The target was a bacteriophage CI repressor N-terminal domain-containing protein from Pseudoalteromonas.

Target sequence: MTTDTLKKVDIERAAKKLKDEFGVTSERALSLAMGLSQSAFLNAMNRGSLPYEGIVRACVERGISLDSIFGLQQKHVYSNQLNEPTPKFLHSEEFKNEFIHIDTLVESIMDEVVTKTDLPVERLLAVRKSLRPILVDAAIEYDCDHAIVNAIARSSLKLV

Starting minibinder: SEEEEEEEEEEEELEEALEALEEVEERAPFYSPREIIRRGLHILSALDSRRVYDIMMLKILEFMERLAQ

This is the structural model for those sequences.
Amino acid sequence: MTTDTLKKVDIERAAKKLKDEFGVTSERALSLAMGLSQSAFLNAMNRGSLPYEGIVRACVERGISLDSIFGLQQKHVYSNQLNEPTPKFLHSEEFKNEFIHIDTLVESIMDEVVTKTDLPVERLLAVRKSLRPILVDAAIEYDCDHAIVNAIARSSLKLV
Amino acid sequence: SEEEEEEEEEEEELEEALEALEEVEERAPFYSPREIIRRGLHILSALDSRRVYDIMMLKILEFMERLAQ
Repeated sequence: MTTDTLKKVDIERAAKKLKDEFGVTSERALSLAMGLSQSAFLNAMNRGSLPYEGIVRACVERGISLDSIFGLQQKHVYSNQLNEPTPKFLHSEEFKNEFIHIDTLVESIMDEVVTKTDLPVERLLAVRKSLRPILVDAAIEYDCDHAIVNAIARSSLKLV
Repeated sequence: SEEEEEEEEEEEELEEALEALEEVEERAPFYSPREIIRRGLHILSALDSRRVYDIMMLKILEFMERLAQ
């Protein structure tokens, strides 16, 4: 998927959740329910955006959580499918495994792109220190997608 | 000597990393699990010494185990 395609999916998902919260079935009706002009949502979505100020105002007035509209919780863990007596468990192995997985991925990609270049040792150490936090943030943002993080590493290495 | 300078640099590096980890530990109730992971990995990213890296890896994993309890 391209970056534009992913952005459109996020915008459409947020609009769908807002329609559900406001009890309407169209973007025109949603705009009016929020006290906006009837074409506000369609115009903003055609620009690849949303009428964010109006959304925040309407959600605050109705007590609707912005996290429920814009959050990624649909993919995350806090499922209402769990037995509800006491959800007090934490998975230390999953937590540690994610930490190690990201560290291992970053080290592997670093080895692929940095140690194969013919750099002097002092240069290599400086590049590695600059590159590592960039790769950590990329791995977290892109869910450890090796191809994306590798591409970021190669692009970042050319800028040093 | 060069060996004494390297040991002093490692000790300073370890002290700074332990202070950074203490800050993460103190603020942990306010961080998401993913933010804790990010901050732990950033501590490791600042380290030059492999020995200090290995020490800090173990300490961060021990911290994460305590959090999970």

All structures and binding outcomes here were computed predictions, not measurements.

## Trial 1: Arg38→Leu and Glu65→Arg

Following Arg38→Leu and Glu65→Arg, the binder was predicted to bind far more weakly than its parent, the starting design. Arg38 in helix 2 had rested against target Ile140, and Glu65 in helix 3 had formed a salt bridge with target Lys96. Arginine beside that lysine could be repulsive, but the variant had no reliable pose to check this against. Neither edit was kept.

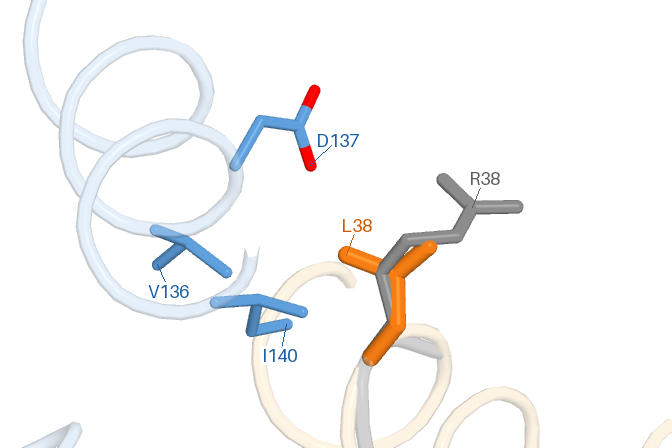
Arg38→Leu laid onto the parent's pose, with the old side chain gray, the new one orange, and target Val136, Asp137 and Ile140 blue. Here and below, any dashes link polar atoms that lie close in one sampled model; the text goes by what most predictions agree on, which may be fewer bonds.

## Trial 2: Leu41→Val and Ala46→Glu

The Leu41→Val, Ala46→Glu variant, modelled with the target, was seemingly a much weaker binder and was dropped. Leu41 in helix 2 had nestled among target Phe99, Ile102, Asp103 and Val136, while Ala46 only grazed target Lys129. Valine may have been too short for that site, although no convincing complex emerged and the glutamate could also have contributed.

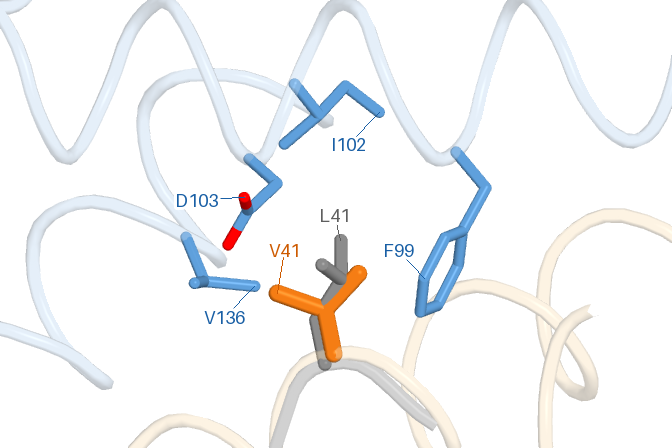
Leu41→Val on the parent's pose, with target Phe99, Ile102, Asp103 and Val136.

## Trial 3: Pro33→His and Met57→Ile

Compared with the parent, Pro33→His and Met57→Ile produced roughly equivalent predicted binding. Histidine kept the proline's contact with target Phe95. In helix 3, Met57 had lain against target Phe99 and Asp103, whereas isoleucine only brushed Asp103. The pose shifted, with binder Leu61 leaving target Phe99 and binder Glu65 gaining a hydrogen bond to target Ser92, so gains may have offset losses. The parent stayed.

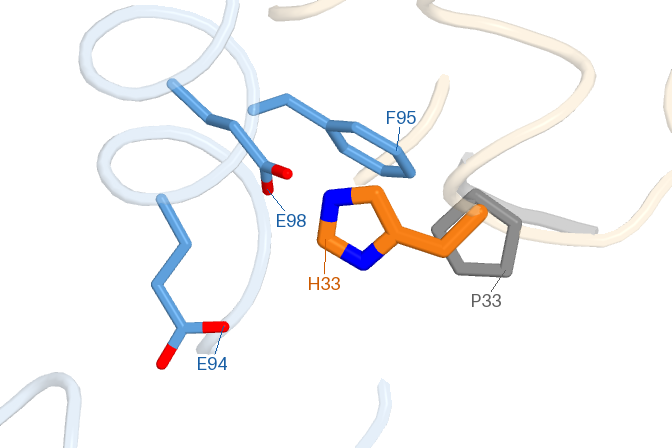
Pro33→His in the variant's pose, with target Glu94, Phe95 and Glu98.

## Trial 4: His42→Thr

Applied to the parent, His42→Thr disfavored predicted binding and was discarded. His42 in helix 2 had touched target Pro133 and Val136 and hydrogen-bonded to Asp137. Threonine made no consistent contact, which suggests that its hydroxyl sat on too short a side chain to reach this patch.

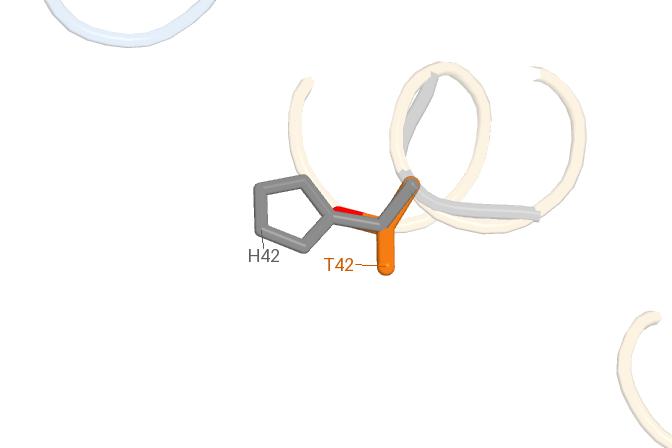
His42→Thr in the variant's pose, with no target residue close enough to draw.

## Trial 5: Leu41→Arg and Ala68→Leu

Leu41→Arg with Ala68→Leu made the binder far inferior to the parent in predicted binding. Arginine put a charge where leucine had met the largely hydrophobic site around target Phe99, Ile102 and Val136, and Leu68 added bulk where alanine had sat against target Ser92. Either could have hurt, and there was no dependable pose to distinguish them. Both were dropped.

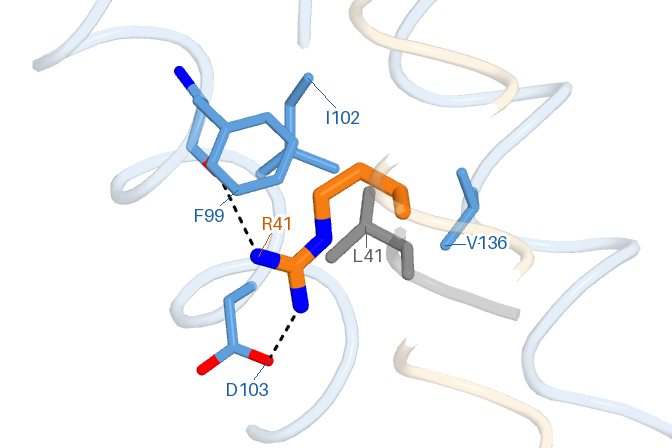
Leu41→Arg with target Phe99, Ile102, Asp103 and Val136.

## Trial 6: Arg34→Ile and Leu44→Gln

After Arg34→Ile and Leu44→Gln, both in helix 2, the binder was expected to bind about as strongly as before. Isoleucine still touched target Ile140 but gave up arginine's hydrogen bond to that backbone and its salt bridges to target Glu98 and Asp143. Gln44 only skimmed target Phe99, where leucine had packed. Binder Leu61 also lost Phe99, while the Ala46 backbone gained a hydrogen bond to target Lys129. The salt bridges seemed dispensable in this combination, but the parent stayed.

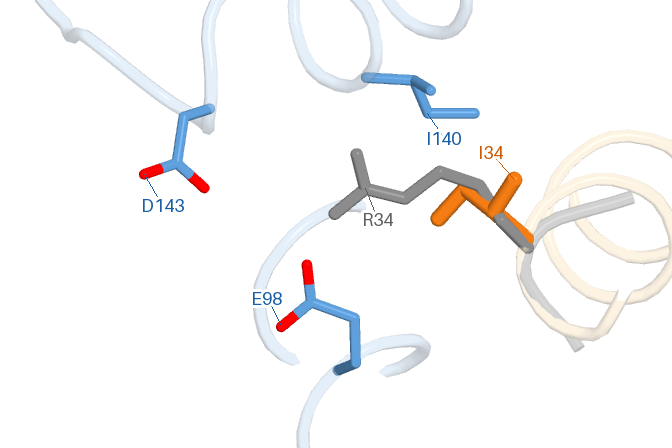
Arg34→Ile with target Glu98, Ile140 and Asp143.

## Trial 7: Arg34→Met and His42→Tyr

Modelled in the complex, the Arg34→Met, His42→Tyr variant appeared to be a stronger binder, and it became the parent. Met34 kept only the packing against target Ile140. Tyr42 preserved histidine's contacts with target Pro133 and Val136 and its hydrogen bond to Asp137, and now also leaned on Asp137. The larger ring plausibly covered this patch better, and methionine suits a hydrophobic neighbor, but neither edit was tested alone.

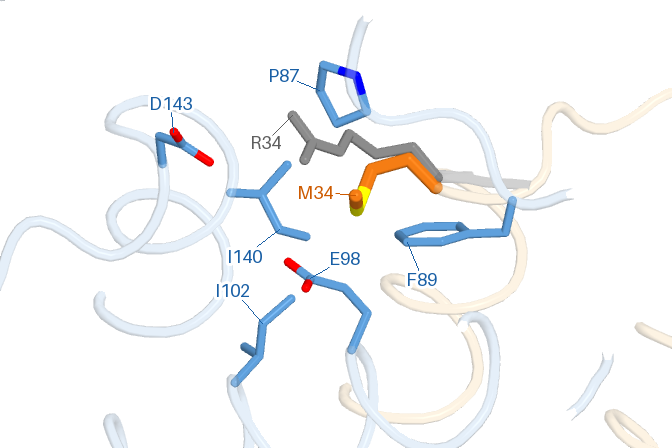
Arg34→Met with target residues including Phe89, Glu98, Ile140 and Asp143.

## Trial 8: Ala20→Glu and Leu41→Gly

Against the new parent, Ala20→Glu and Leu41→Gly produced much looser predicted binding and were rejected. Position 20 in helix 1 had no stable target contact with either residue. Gly41 made a backbone hydrogen bond to target Arg132 but lost all of leucine's packing. The binder shifted, and its Tyr42 and Leu61 came off target Val136 and Phe99, respectively. An emptied site and a more flexible helix seem the likeliest causes.

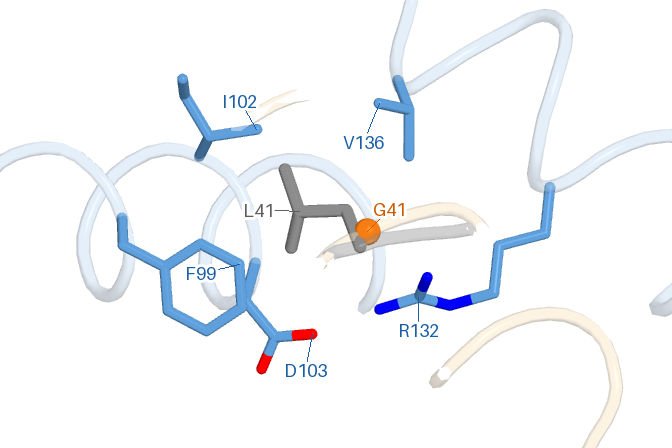
Leu41→Gly with target Phe99, Ile102, Asp103, Arg132 and Val136.

## Trial 9: Ile37→Met and Leu61→Met

Applied together, Ile37→Met and Leu61→Met strongly disfavored modelled binding, so the parent stayed. Met37 in helix 2 held on to target Phe95, Glu98 and Phe99 but lost Phe89. Met61 in helix 3 kept target Lys96 and Ile100 but lost Phe99, and binder Leu67 left target Phe95. Both swaps preserved hydrophobicity, so the shape of the branched side chains may have mattered.

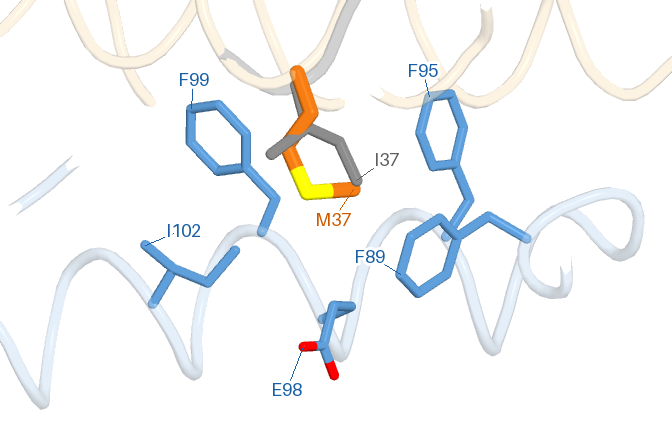
Ile37→Met with target Phe89, Phe95, Glu98, Phe99 and Ile102.

## Trial 10: Glu65→Pro

In predicted binding, Glu65→Pro made the binder superior to the parent, and it was carried forward. The salt bridge to target Lys96 disappeared, but the proline ring settled against target Ser92, Phe95 and Lys96. Binder Ala68 gained a backbone-to-backbone hydrogen bond with target Leu90, and binder Pro33 picked up target Lys88 and Leu90. In exchange, binder Met64, Leu67 and Ala68 lost contact with target Phe99, Phe95 and Ser92, respectively.

Proline usually disrupts a helix because it lacks a backbone NH. This close to the end of helix 3, it may have reshaped the tail to meet the target's loop.

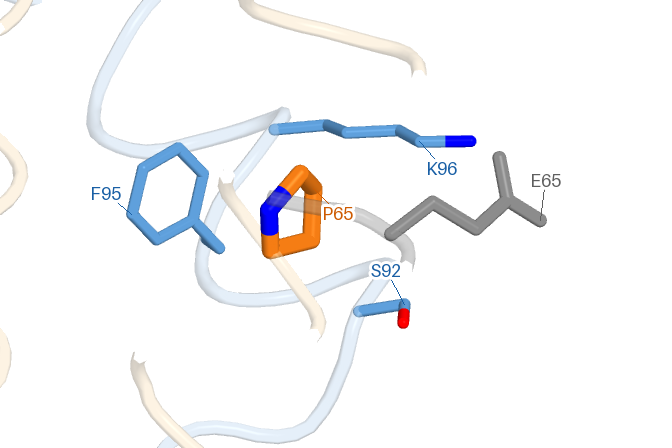
Glu65→Pro with target Ser92, Phe95 and Lys96.

## Trial 11: Pro33→Ile

Following Pro33→Ile, the binder was predicted to bind far more weakly, and the edit was dropped. In this parent, Pro33 lay against the target loop from Pro87 to Leu90, whereas isoleucine scarcely reached target His91 and Phe95. The pose moved, breaking the hydrogen bonds from binder Ala68 to target Leu90 and from binder Gln69 to target Ser92. The compact proline probably helped seat the loop against the binder's tail.

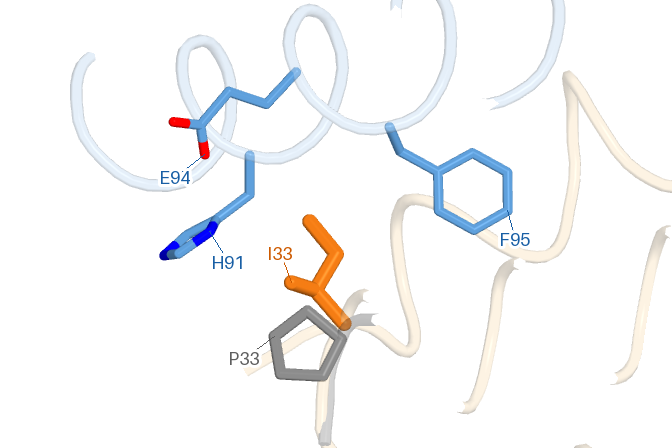
Pro33→Ile in the variant's pose, with target His91, Glu94 and Phe95.

## Trial 12: Ile37→Val and Ser45→Tyr

The Ile37→Val, Ser45→Tyr variant was modelled as a much weaker binder and was not kept. Val37 lost target Glu98. Ser45 in helix 2 had hydrogen-bonded to target Arg132; tyrosine bonded to Asp103 instead and lay against Val106, Arg132 and Val136. Binder Tyr53 also lost its bond to Arg132, and binder Pro33 and Asp48 lost packing against target Leu90 and Lys129. The large ring may have disturbed a polar network, though its effect could not be separated from valine's.

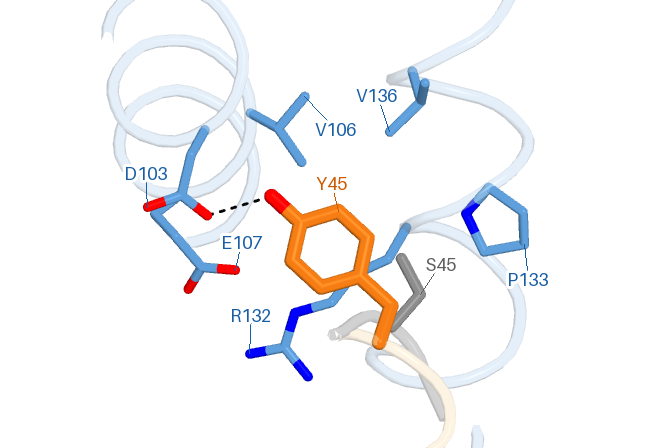
Ser45→Tyr with target residues including Asp103, Val106, Arg132 and Val136.

## Trial 13: Ile36→Val and Leu44→Tyr

Relative to the parent, Ile36→Val and Leu44→Tyr in helix 2 gave far looser computed binding and were discarded. Val36 still met target Phe95, and Tyr44 kept target Phe99 while adding Asp103. However, binder Tyr53 lost its hydrogen bond to target Arg132, and binder Met57 and Leu61 came away from target Asp103 and Ile100. The tyrosine may have crowded the neighboring helix 3.

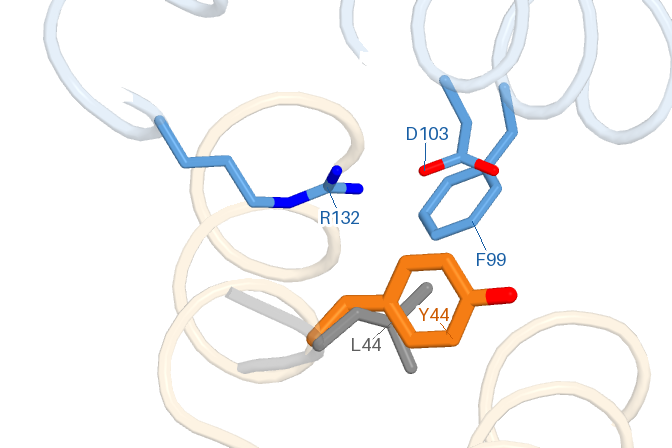
Leu44→Tyr in the variant's pose, with target Phe99, Asp103 and Arg132.

## Trial 14: Arg38→Asp and Leu61→Ile

Introduced into the parent, Arg38→Asp and Leu61→Ile heavily disfavored predicted binding, and neither was retained. Arg38 had formed a salt bridge with target Asp137, which aspartate would be expected to repel. Leu61 had fitted against target Lys96, Phe99 and Ile100, where isoleucine's different branching might fit poorly. Without a trustworthy pose, both explanations remained conjecture.

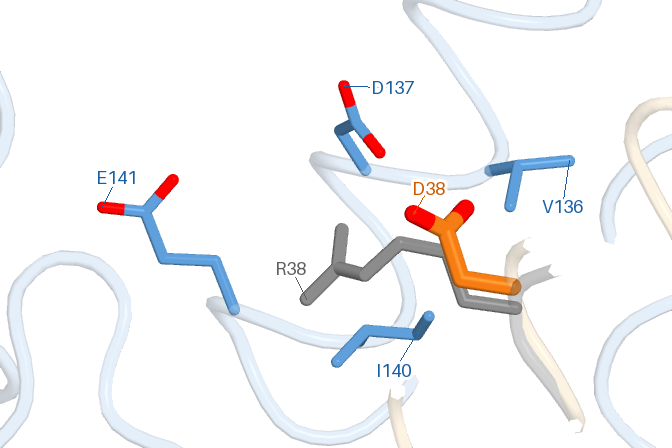
Arg38→Asp with target Val136, Asp137, Ile140 and Glu141.

## Trial 15: Leu44→Ile and Gln69→Leu

Leu44→Ile with Gln69→Leu left the binder far inferior in modelled binding, so the parent stayed. Ile44 still contacted target Phe99, while the terminal Leu69 traded glutamine's hydrogen bond to target Ser92 for contact with His91. Binder Pro33 and Asp48 lost packing against target Leu90 and Lys129, and binder Tyr53 lost its bond to target Arg132. The local changes did not readily explain such widespread losses.

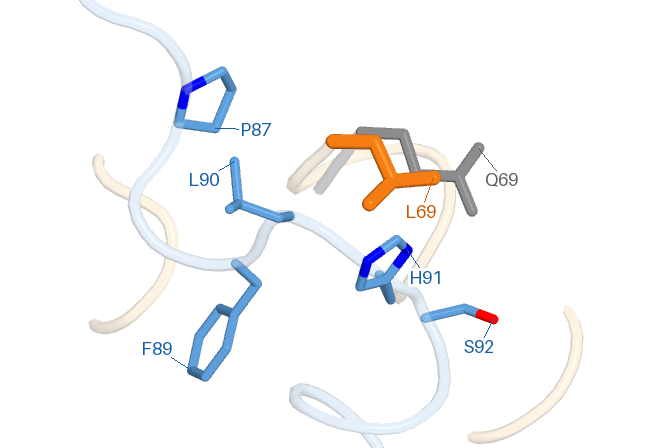
Gln69→Leu with target Pro87, Phe89, Leu90, His91 and Ser92.

## Trial 16: Met34→Gln and Ile37→Met

After Met34→Gln and Ile37→Met, the binder was expected to bind more weakly, and both were dropped. Met34 had rested on target Glu98 and Ile140, but glutamine made only glancing contacts. Met37 added target Phe89 and Ile102 to isoleucine's partners. That apparently did not make up for losses that extended to the loop, where binder Pro33 left target Lys88 and Leu90, and binder Ala68 lost its backbone bond to Leu90.

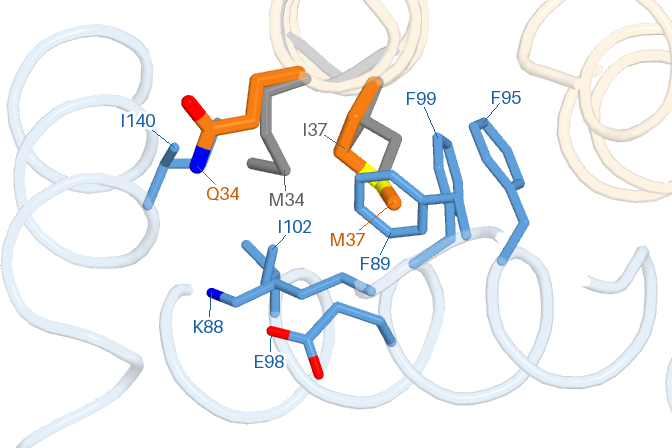
Ile37→Met and Met34→Gln in the variant's pose, with target residues including Phe89, Phe95, Phe99 and Ile140.

## Trial 17: Leu41→Ile and Met57→Pro

Modelled with the target, the Leu41→Ile, Met57→Pro variant seemed a far weaker binder and was rejected. It had no well-defined pose. Both original residues had contacted target Phe99 and Asp103. Unlike position 65, position 57 precedes much of helix 3's binding face, so a proline kink could have displaced that face. Isoleucine may also have fitted leucine's site poorly.

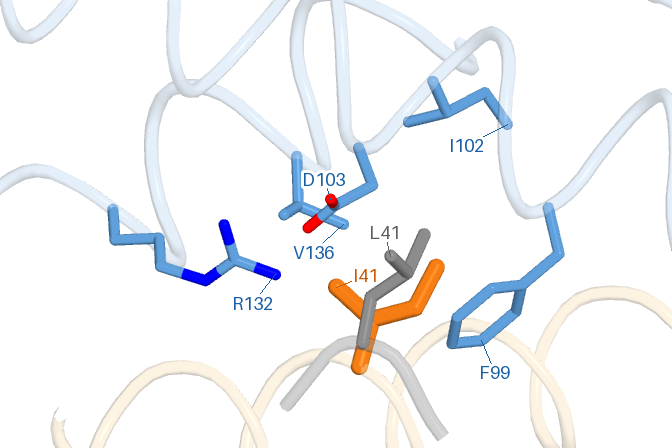
Leu41→Ile on the parent's pose, with target Phe99, Ile102, Asp103, Arg132 and Val136.

## Trial 18: Leu44→Gln and Met64→Gln

Compared with the parent, Leu44→Gln and Met64→Gln produced much looser predicted binding and were not kept. Leu44 and Met64 had covered target Phe99 and Phe95, whereas the polar glutamines hardly reached the target. Binder Pro33 also lost target Lys88 and Phe89, and binder Pro65 lost target Lys96. Leu44→Gln had been tolerated in trial 6, which casts suspicion on Met64→Gln, although both the parent and the accompanying edit differed.

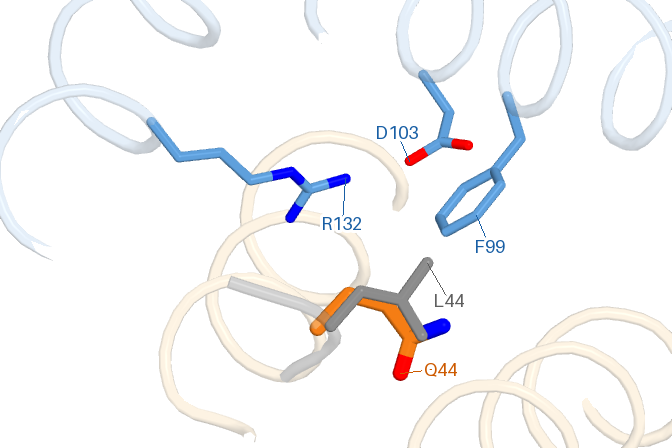
Leu44→Gln with target Phe99, Asp103 and Arg132.

## Trial 19: Gln69→Arg

Applied to the parent, Gln69→Arg disfavored computed binding and was discarded. Glutamine's hydrogen bond to target Ser92 vanished, and arginine found no lasting partner. Binder Ala68 lost its backbone bond to target Leu90, and binder Pro33 and Asp48 lost packing against target Lys88 and Lys129. The neutral amide probably helped anchor the tail.

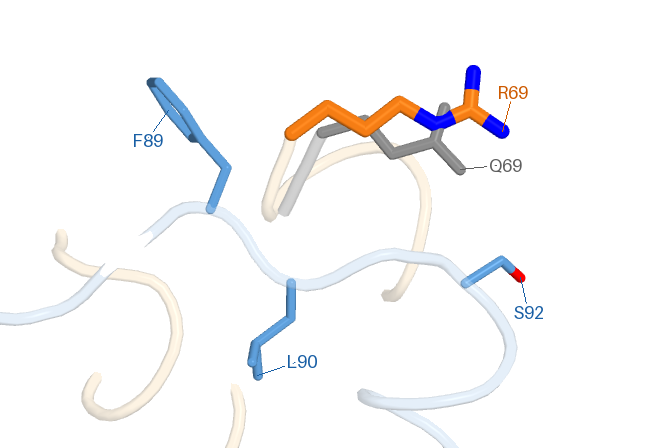
Gln69→Arg with target Phe89, Leu90 and Ser92.

## The best design and what the predictions favored

The best design carried Arg34→Met, His42→Tyr and Glu65→Pro. It was predicted to bind far better than the starting design, with a confidently modelled interface.

Final sequence: SEEEEEEEEEEEELEEALEALEEVEERAPFYSPMEIIRRGLYILSALDSRRVYDIMMLKILEFMPRLAQ

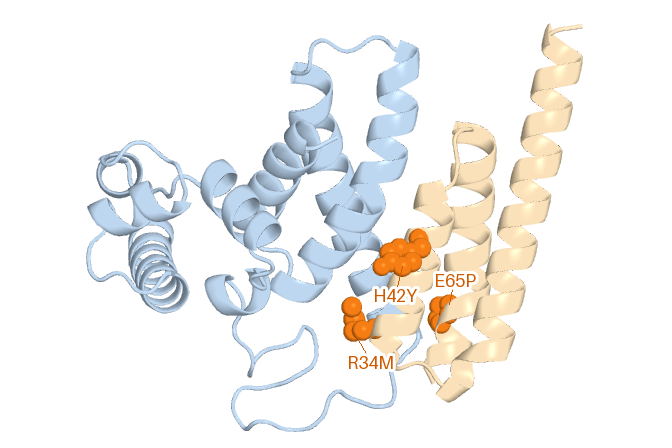
The final complex, with the target pale blue, the binder pale orange, and side chains that differ from the start as orange spheres.

The predictions favored a hydrophobic face on binder helices 2 and 3, laid over target Phe95 and Phe99. Binder Ile36, Ile37, Leu41, Leu44, Met57, Ile60, Leu61 and Met64 supplied it, with Leu41 also reaching target Ile102 and Val136. Every variant that replaced Leu41 fared far worse, though each carried another edit. Even conservative swaps on this face often accompanied large losses, so shape appeared to matter along with hydrophobicity.

Beside that core, the favored binder had Met34 against target Ile140 and, at position 42, an aromatic residue able to hydrogen-bond to target Asp137. It retained salt bridges from Arg38 to target Asp137 and from Asp48 to target Lys129, while the small Ser45 and Tyr53 both hydrogen-bonded to target Arg132. Around the target's loop and Ser92, the predictions favored prolines at binder positions 33 and 65, the Ala68 backbone paired with target Leu90, and glutamine at position 69.

The clearest things to avoid, from single edits, were a short threonine at 42, isoleucine at 33 once the loop was engaged, and arginine at 69. Paired edits argued more tentatively against losing Arg38, bulky rings at 44 or 45, proline at 57 and a polar side chain at 64.